# Designing a minibinder for a Clostridium DUF1259 protein

The target is a DUF1259 domain-containing protein from Clostridium.

Target sequence: MCVGFASILGSNILVNQNGVCVVGFIRNLNVEILGRRTRSPLSIGSRFSYENPDRNGRTLNLGEVVLLQNEVNDFVSALRRCGIIVTSINSRWLFDDPRLVYVNFESIDCPLDFARKVAQALRTIRC

Starting minibinder: SDEEKREALNKLAKILLEKAKKAAKSKDEDDYYDYRYYFALIVDIVEENKEFIDEEILEELLEFAKKHFSKKMVKLFEKIFNAQ

In silico complex, binder last:
């Protein structure tokens, strides 16, 4: 299941133990923080997880995607069309260039269906 | 019975693999993306039921994976397909 989750989301497995699957990828963004180039997963990384299946195989699903300002509305709209709960839209760094925005979201759903829905929303993002 | 389970699982894997192949040829990018979803469903079936899946189907799955996924992902699939 975790391998399939990662494959749908174009991601690497970060955690796969104790019933928790966490996957993530790094966007190819040219970003500076405090005038320094960053490639850190903390800045340009996105992450997704599932855990705690019920008797029907539905899990608690969580996500965080890093976006440029002009990508936010279309991405959020795509998540909402799939019924995914958007929980926050925020900046994180004081001196980033370009400005990074993080969208967090959650659902109770079959984890591969959640992955499919998120992957469809990720198509709104250029590169 | 085990024979009924084997037949049902291999039929389902074949159906899902054909759906993945068809999606992977689609020019509609929403449909195209579904090949990952269909393939992930098969990977779950194999991971839970390896002893029931025909070797020829496992070979087809690996061939499909090599065409459409990264080398890193293919290595993960190989571990699942070759587990005993």
């Amino acid at each position: 299941m975790c391998v399939g989750f990662a494959s749908i989301l174009g991601s690497n497995i970060l955690v796969n133990q104790n019933g928790v699957c966490v996957v993530g990828f790094i966007r190819n963004l040219n970003v500076e923080i405090l005038g320094r180039r960053t490639r850190s997963p903390l800045s340009i990384g996105s992450r997704f997880s599932y855990e705690n299946p019920d008797r029907n195989g539905r899990t608690l699903n969580l996500g965080e995607v890093v976006l440029l300002q002009n990508e936010v509305n279309d991405f959020v709209s795509a998540l909402r069309r799939c019924g995914i709960i958007v929980t926050s839209i925020n900046s994180r760094w004081l001196f980033d260039d370009p400005r990074l925005v993080y969208v967090n979201f959650e659902s109770i759903d079959c984890p591969l269906d959640f992955a499919r829905k998120v992957a469809q929303a990720l198509r709104t993002i250029r590169c | 019975s085990d024979e009924e389970k084997r037949e049902a699982l291999n039929k389902l894997a074949k159906i899902l693999l054909e759906k993945a192949k068809k999606a992977a040829k689609s020019k509609d990018e929403d449909d195209y993306y579904d090949y990952r979803y269909y393939f992930a469903l098969i990977v779950d079936i194999v991971e839970e039921n390896k002893e029931f899946i025909d070797e020829e189907i496992l070979e087809e799955l690996l061939e499909f994976a090599k065409k459409h996924f990264s080398k890193k992902m293919v290595k993960l699939f190989e571990k699942i397909f070759n587990a005993q």

Every structure and binding outcome here comes from computation, and none has been measured.

## Helix 2 and the target's arginines

Does the first swap, Tyr37 to Trp, leave the binder binding better or worse than the starting design? Worse, by prediction, so the starting sequence remains the working design. Tyr37, in the binder's helix 2, lies against the target's Leu112, Asp113 and Arg116 and hydrogen-bonds to Asp113. Trp keeps that bond and still touches Leu112 and Arg116, but no longer nestles against Asp113. The larger ring probably fits this surface less closely.

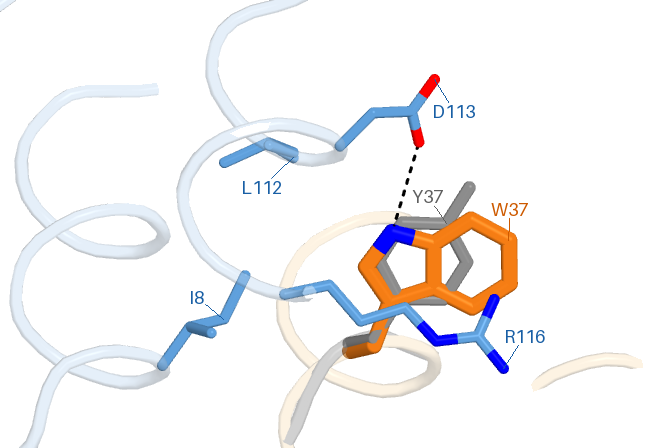
Tyr37 to Trp beside the target's Ile8, Leu112, Asp113 and Arg116, with the old side chain gray, the new one orange and target residues blue, as in all the close-ups. These views use one predicted model apiece and draw its polar contacts as dashes; some don't hold up in repeat predictions, and the text doesn't count them.

Is the interaction likely to be reinforced by combining Tyr33 to Phe, Tyr38 to Asn and Glu47 to Gln? No, it is predicted to be badly undermined, and the swaps are dropped. In the working design's helix 2, Tyr33 rests on the target's Arg123, Tyr38 grazes Arg116, and Glu47 hydrogen-bonds to the backbone of Met1. The variant gives up a hydroxyl, an aromatic ring and a negative charge together. It cannot be placed reliably on the target, and the loss cannot be assigned to any one swap.

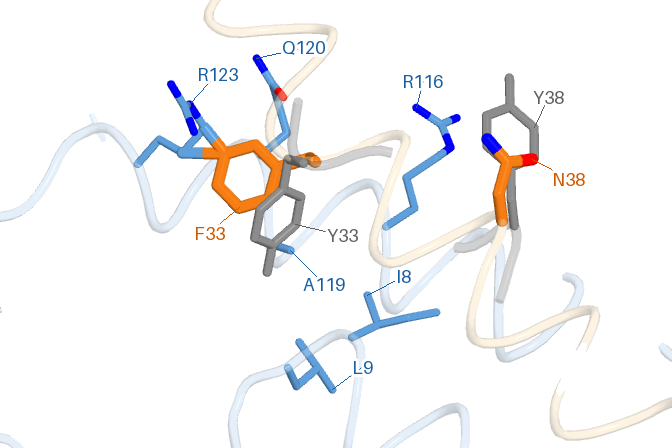
Tyr33 to Phe and Tyr38 to Asn, with target residues including Ile8, Arg116, Gln120 and Arg123.

Is it true that Asp34 to Val would boost affinity? False; predicted affinity drops sharply. The binder's Asp34, also in helix 2, forms a salt bridge with the target's Arg116. Val has no charge to offer the arginine, and its branched side chain is a less comfortable fit in a helix. With this single swap, no dependable binding arrangement emerges, so Asp stays.

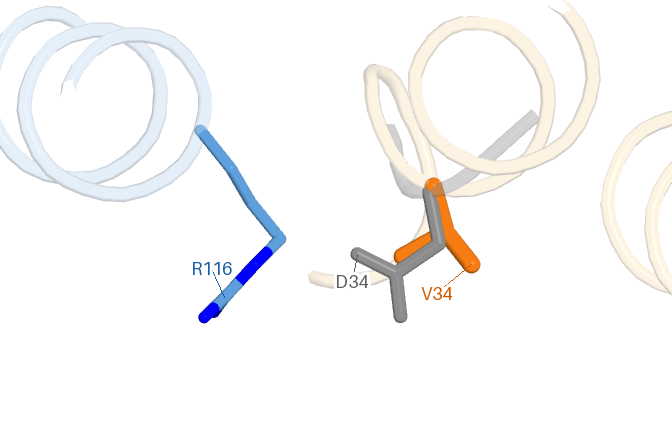
Asp34 to Val beside the target's Arg116.

Is the Asp34 to Trp variant a weaker or stronger partner? Far weaker, the prediction suggests. An aromatic ring can in principle stack against an arginine, but here the binder's position on the target again becomes uncertain. A small and a large uncharged side chain give the same result, which points to the lost salt bridge with Arg116 as the shared cause.

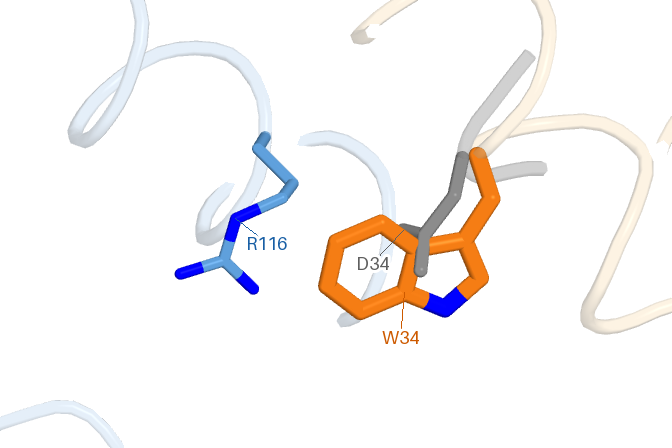
Asp34 to Trp next to the target's Arg116.

What happens to affinity when Asp30 to Lys, Tyr33 to Lys and Ile80 to Val are introduced together? Computed affinity falls steeply, and the working design stands. The binder's Asp30 makes a salt bridge with the target's Arg123, and Tyr33 lies against the same arginine. Ile80, in helix 4, touches the target's Val3. Lysines next to Arg123 could turn attraction into repulsion, while Val shortens the reach toward Val3. The variant has no clear docking position, and these effects cannot be separated.

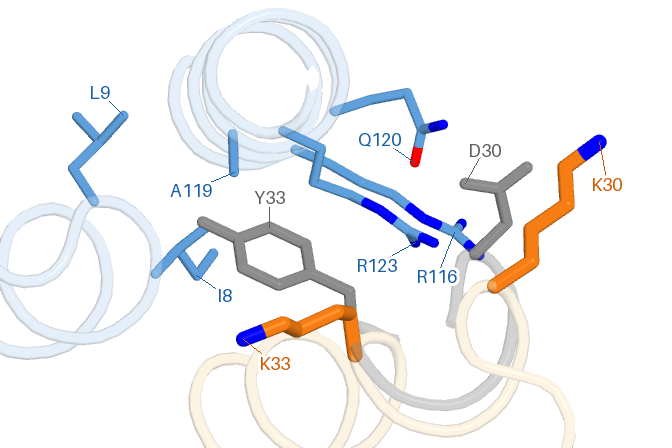
Tyr33 to Lys and Asp30 to Lys, with target residues including Arg116, Gln120 and Arg123.

## Around the target's Met1 and Val3

Does Asp44 to Glu make for better or worse binding than the working design? Neither; predicted binding looks about equal, and Asp is retained. Asp44, farther along the binder's helix 2, touches the target's Met1 and hydrogen-bonds to its backbone. Glu, one carbon longer, keeps the touch but loses the bond, and elsewhere the binder's Tyr37 eases away from Asp113. The hydrogen bond from position 44 seems to contribute little.

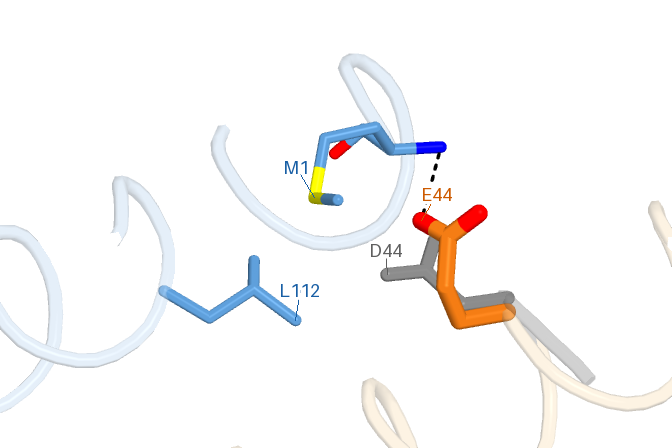
Asp44 to Glu near the target's Met1 and Leu112.

Is Glu47 to Leu likely to reinforce the interaction? No, it is expected to weaken it severely, and Glu stays. The binder's Glu47 also hydrogen-bonds to the backbone of the target's Met1, which the hydrocarbon side chain of Leu cannot do. The variant finds no convincing seat on the target. Set beside the previous round, this suggests that bonds to the same target residue can differ greatly in value, with the polar group at 47 mattering much more than the one at 44.

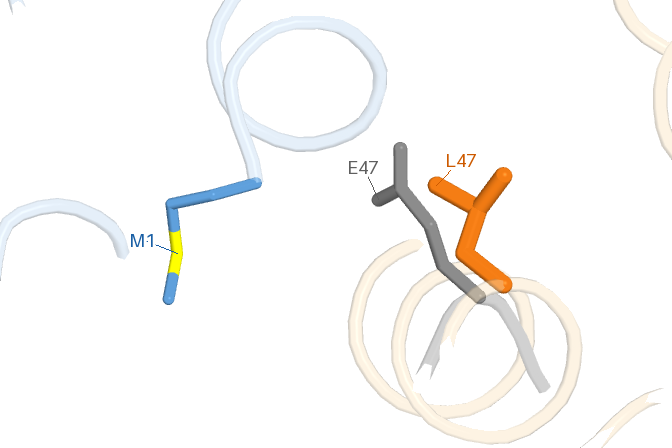
Glu47 to Leu beside the target's Met1.

Would Leu76 to Phe boost the binder's affinity? No; modelled affinity goes down by a wide margin, so Leu remains. Leu76 sits in the binder's helix 4 and, along with Phe77 and Ile80, presses against the target's Val3. Phe is also hydrophobic, but it is larger, flatter and more rigid. No trustworthy complex results, perhaps because the ring crowds a cluster that is already well filled.

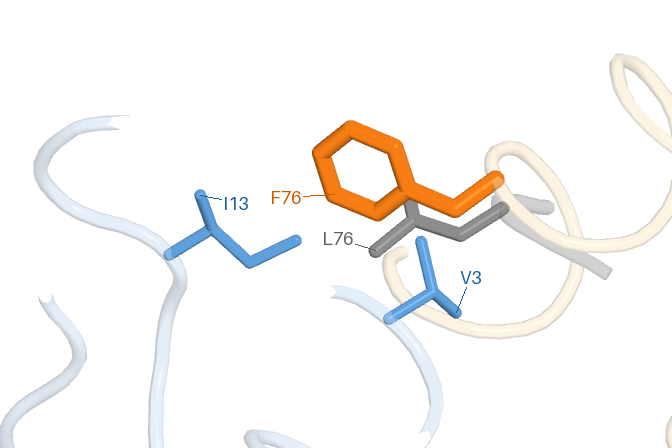
Leu76 to Phe with the target's Val3 and Ile13.

## The end of helix 2 near Arg123

Is the Glu29 to Tyr variant a weaker or stronger partner for the target? Apparently neither, according to the prediction, and the swap is not kept. Glu29, near the start of the binder's helix 2, forms a salt bridge with the target's Arg123. With Tyr, a backbone hydrogen bond to Arg123 takes its place. The charge at 29 looks dispensable, possibly because the binder's Asp30 already pairs with that arginine.

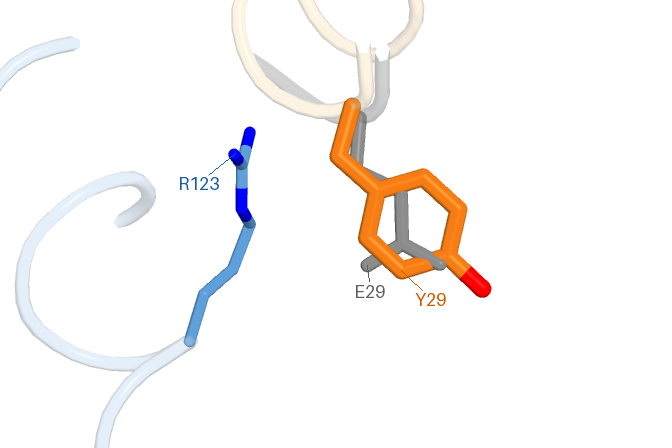
Glu29 to Tyr beside the target's Arg123.

What happens to affinity when Glu29 to Pro is introduced? Predicted affinity rises, and this variant becomes the working design. The salt bridge disappears and Pro only brushes the target's Arg123, so the contacts do not explain the gain. One possibility lies in the backbone: proline is often well suited to the first turn of a helix, where its rigidity could steady the neighboring residues that face the target.

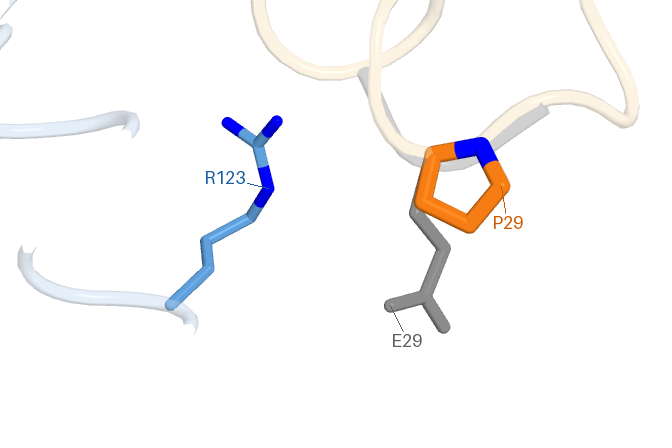
Glu29 to Pro next to the target's Arg123.

## The stretch facing Met1 and Leu112

With Pro29 in place, does Asp44 to Trp leave binding better or worse? Better, as computed, and Trp44 joins the working design. The hydrogen bond to the backbone of the target's Met1 is lost, but the broad ring lies against both Met1 and Leu112. The binder's Leu41 also comes into contact with Leu112. Replacing an acid with a nonpolar side chain plausibly suits these hydrophobic neighbors, though this round does not show whether the ring's size matters.

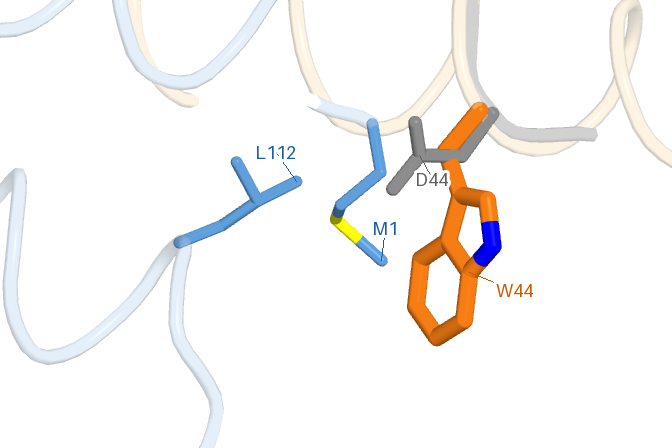
Asp44 to Trp with the target's Met1 and Leu112.

Is the interaction likely to be reinforced by Asp31 to Ile, Leu41 to Lys and Ile42 to Ala together? Yes, it is predicted to strengthen, and all three swaps are carried forward. All lie in the binder's helix 2. Positions 31 and 42 make no consistent contact with the target before or after, and Lys41 only skims the target's Leu112, which Leu41 had leaned on. The contacts therefore offer no explanation. A change in the binder's own folding or charge balance is possible, but no single swap can take the credit.

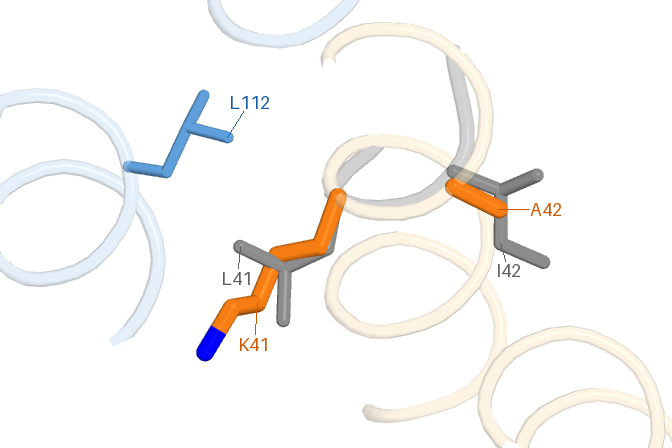
Leu41 to Lys and Ile42 to Ala near the target's Leu112.

## Along the face of helix 2

Is it true that combining Arg36 to Ala, Glu47 to Val and Ile80 to Val would raise affinity? False; predicted affinity plunges, and the swaps are set aside. The binder's Arg36 lies against the target's Ile8, Glu47 bonds to the Met1 backbone, and Ile80 touches Val3. The swaps trim the side chains at 36 and 80 and remove the polar group at 47, leaving the placement of the binder unresolved. The earlier Glu47 to Leu round makes position 47 a suspect, but the others may contribute.

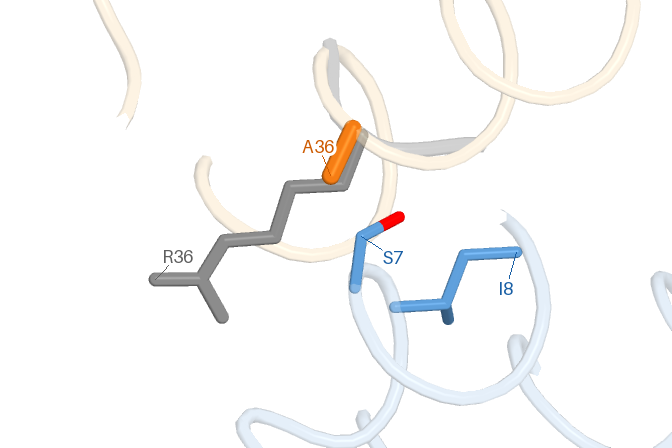
Arg36 to Ala near the target's Ser7 and Ile8, with the variant laid onto the earlier design's pose.

Is the Trp44 to Ala variant a weaker or stronger partner? Neither, it appears from the prediction, and the working design keeps Trp. By this stage the binder's Trp44 rests on the target's Met1 but no longer on Leu112, and Ala still reaches Met1. The large ring is thus not required in this setting. Since Glu matches Asp, Trp improves on Asp, and Ala matches Trp, the earlier gain may owe more to removing the acid than to adding bulk, although the surrounding sequence differs between these rounds.

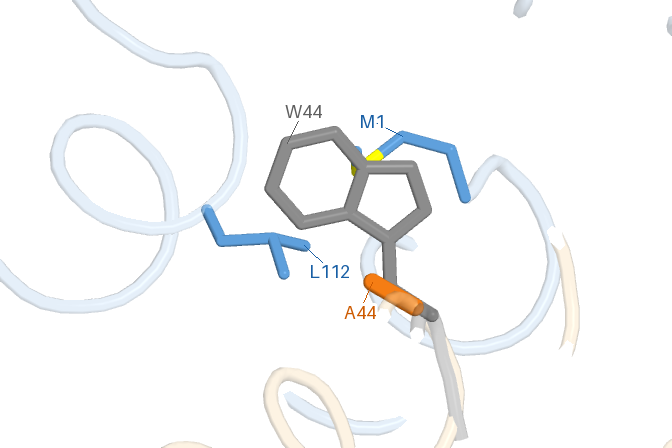
Trp44 to Ala near the target's Met1 and Leu112.

What happens to affinity with Tyr33 to Leu, Tyr37 to Pro and Lys41 to Ile together? It is predicted to fall drastically, so none is adopted. The binder's Tyr33 rests on the target's Arg123, and Lys41 has only a glancing contact with Leu112. Tyr37 now spans Ile8, Leu112, Asp113 and Arg116 while keeping its hydrogen bond to Asp113. The variant has no well-defined place on the target. Proline in mid-helix could kink the helix as well as erase the Tyr37 contacts, though this round does not isolate it.

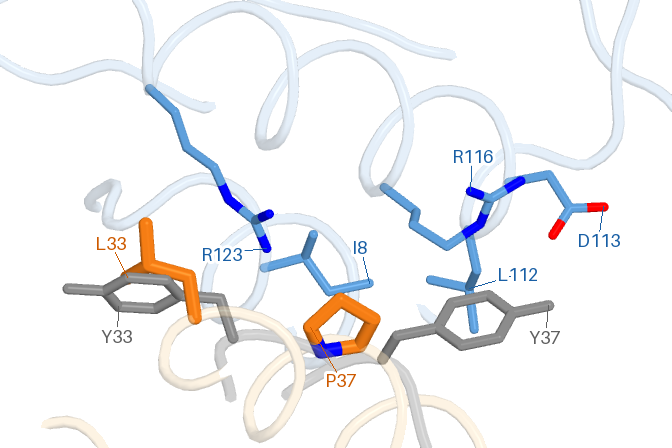
Tyr37 to Pro and Tyr33 to Leu, with the target's Ile8, Leu112, Asp113, Arg116 and Arg123.

Does Ala40 to Ile leave the binder binding better or worse than the working design? Much worse, by prediction, and Ala stays. The methyl group of the binder's Ala40 tucks in among the target's Gly4, Ile8 and Leu112. Glycine has no side chain, so it lets a partner helix come very close. With Ile the complex can no longer be modelled with confidence, probably because the branched side chain holds the surfaces apart.

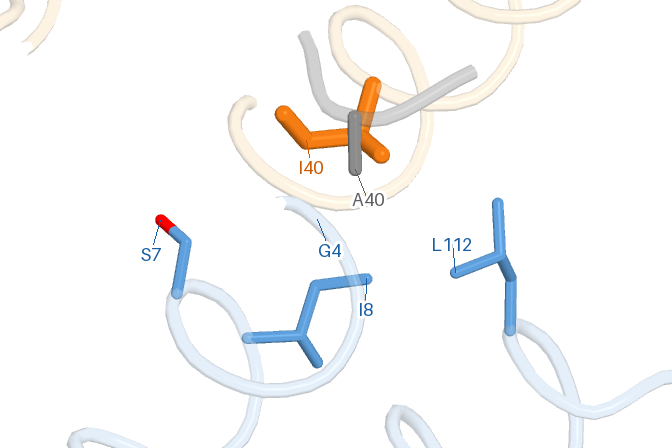
Ala40 to Ile among the target's Gly4, Ser7, Ile8 and Leu112.

## The resulting design

The best design overall carries Glu29 to Pro, Asp31 to Ile, Leu41 to Lys, Ile42 to Ala and Asp44 to Trp. It is predicted to bind far better than the starting design, and its interface is modelled with confidence.

Final sequence: SDEEKREALNKLAKILLEKAKKAAKSKDPDIYYDYRYYFAKAVWIVEENKEFIDEEILEELLEFAKKHFSKKMVKLFEKIFNAQ

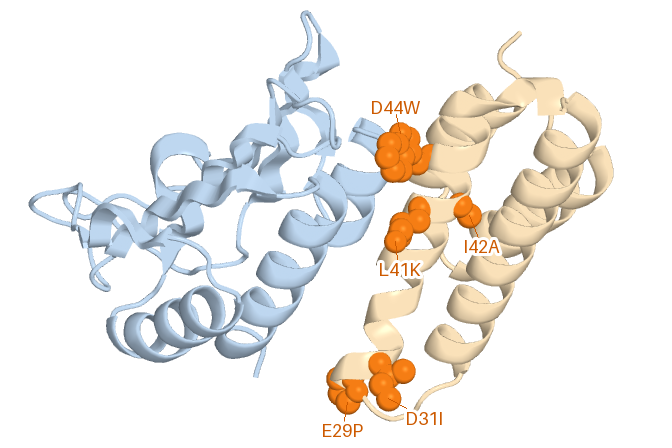
The whole final complex, with the target pale blue, the binder pale orange and the side chains that differ from the start as orange spheres.

## What this target wants

The predictions favor a binder whose helix 2 pairs acids with the target's arginines and fits closely in the hydrophobic middle of the site. Single swaps support Asp34 for Arg116, Tyr37 for the surface around Leu112 and Asp113, a small Ala40 against Gly4, and Glu47 for the Met1 backbone. The binder's Asp30 and Tyr33 at Arg123, and Arg36 at Ile8, also look worth keeping, though they are changed only in combinations.

On the other side of the interface, the models favor Leu76 beside Phe77 and Ile80 around the target's Val3. The binder's Phe69 and Met73 touch Ser7, and Lys72 hydrogen-bonds to Asn12, but these positions are untested.

The room for change lies at the edges, where the predictions favor Pro at 29 and a nonpolar residue, large or small, at 44. Ile31, Lys41 and Ala42 are favored as a set. The predictions argue against nonpolar residues at 34 or 47 and extra bulk at 37, 40 or 76, and, less directly, against positive charge facing Arg123 or proline in the middle of helix 2.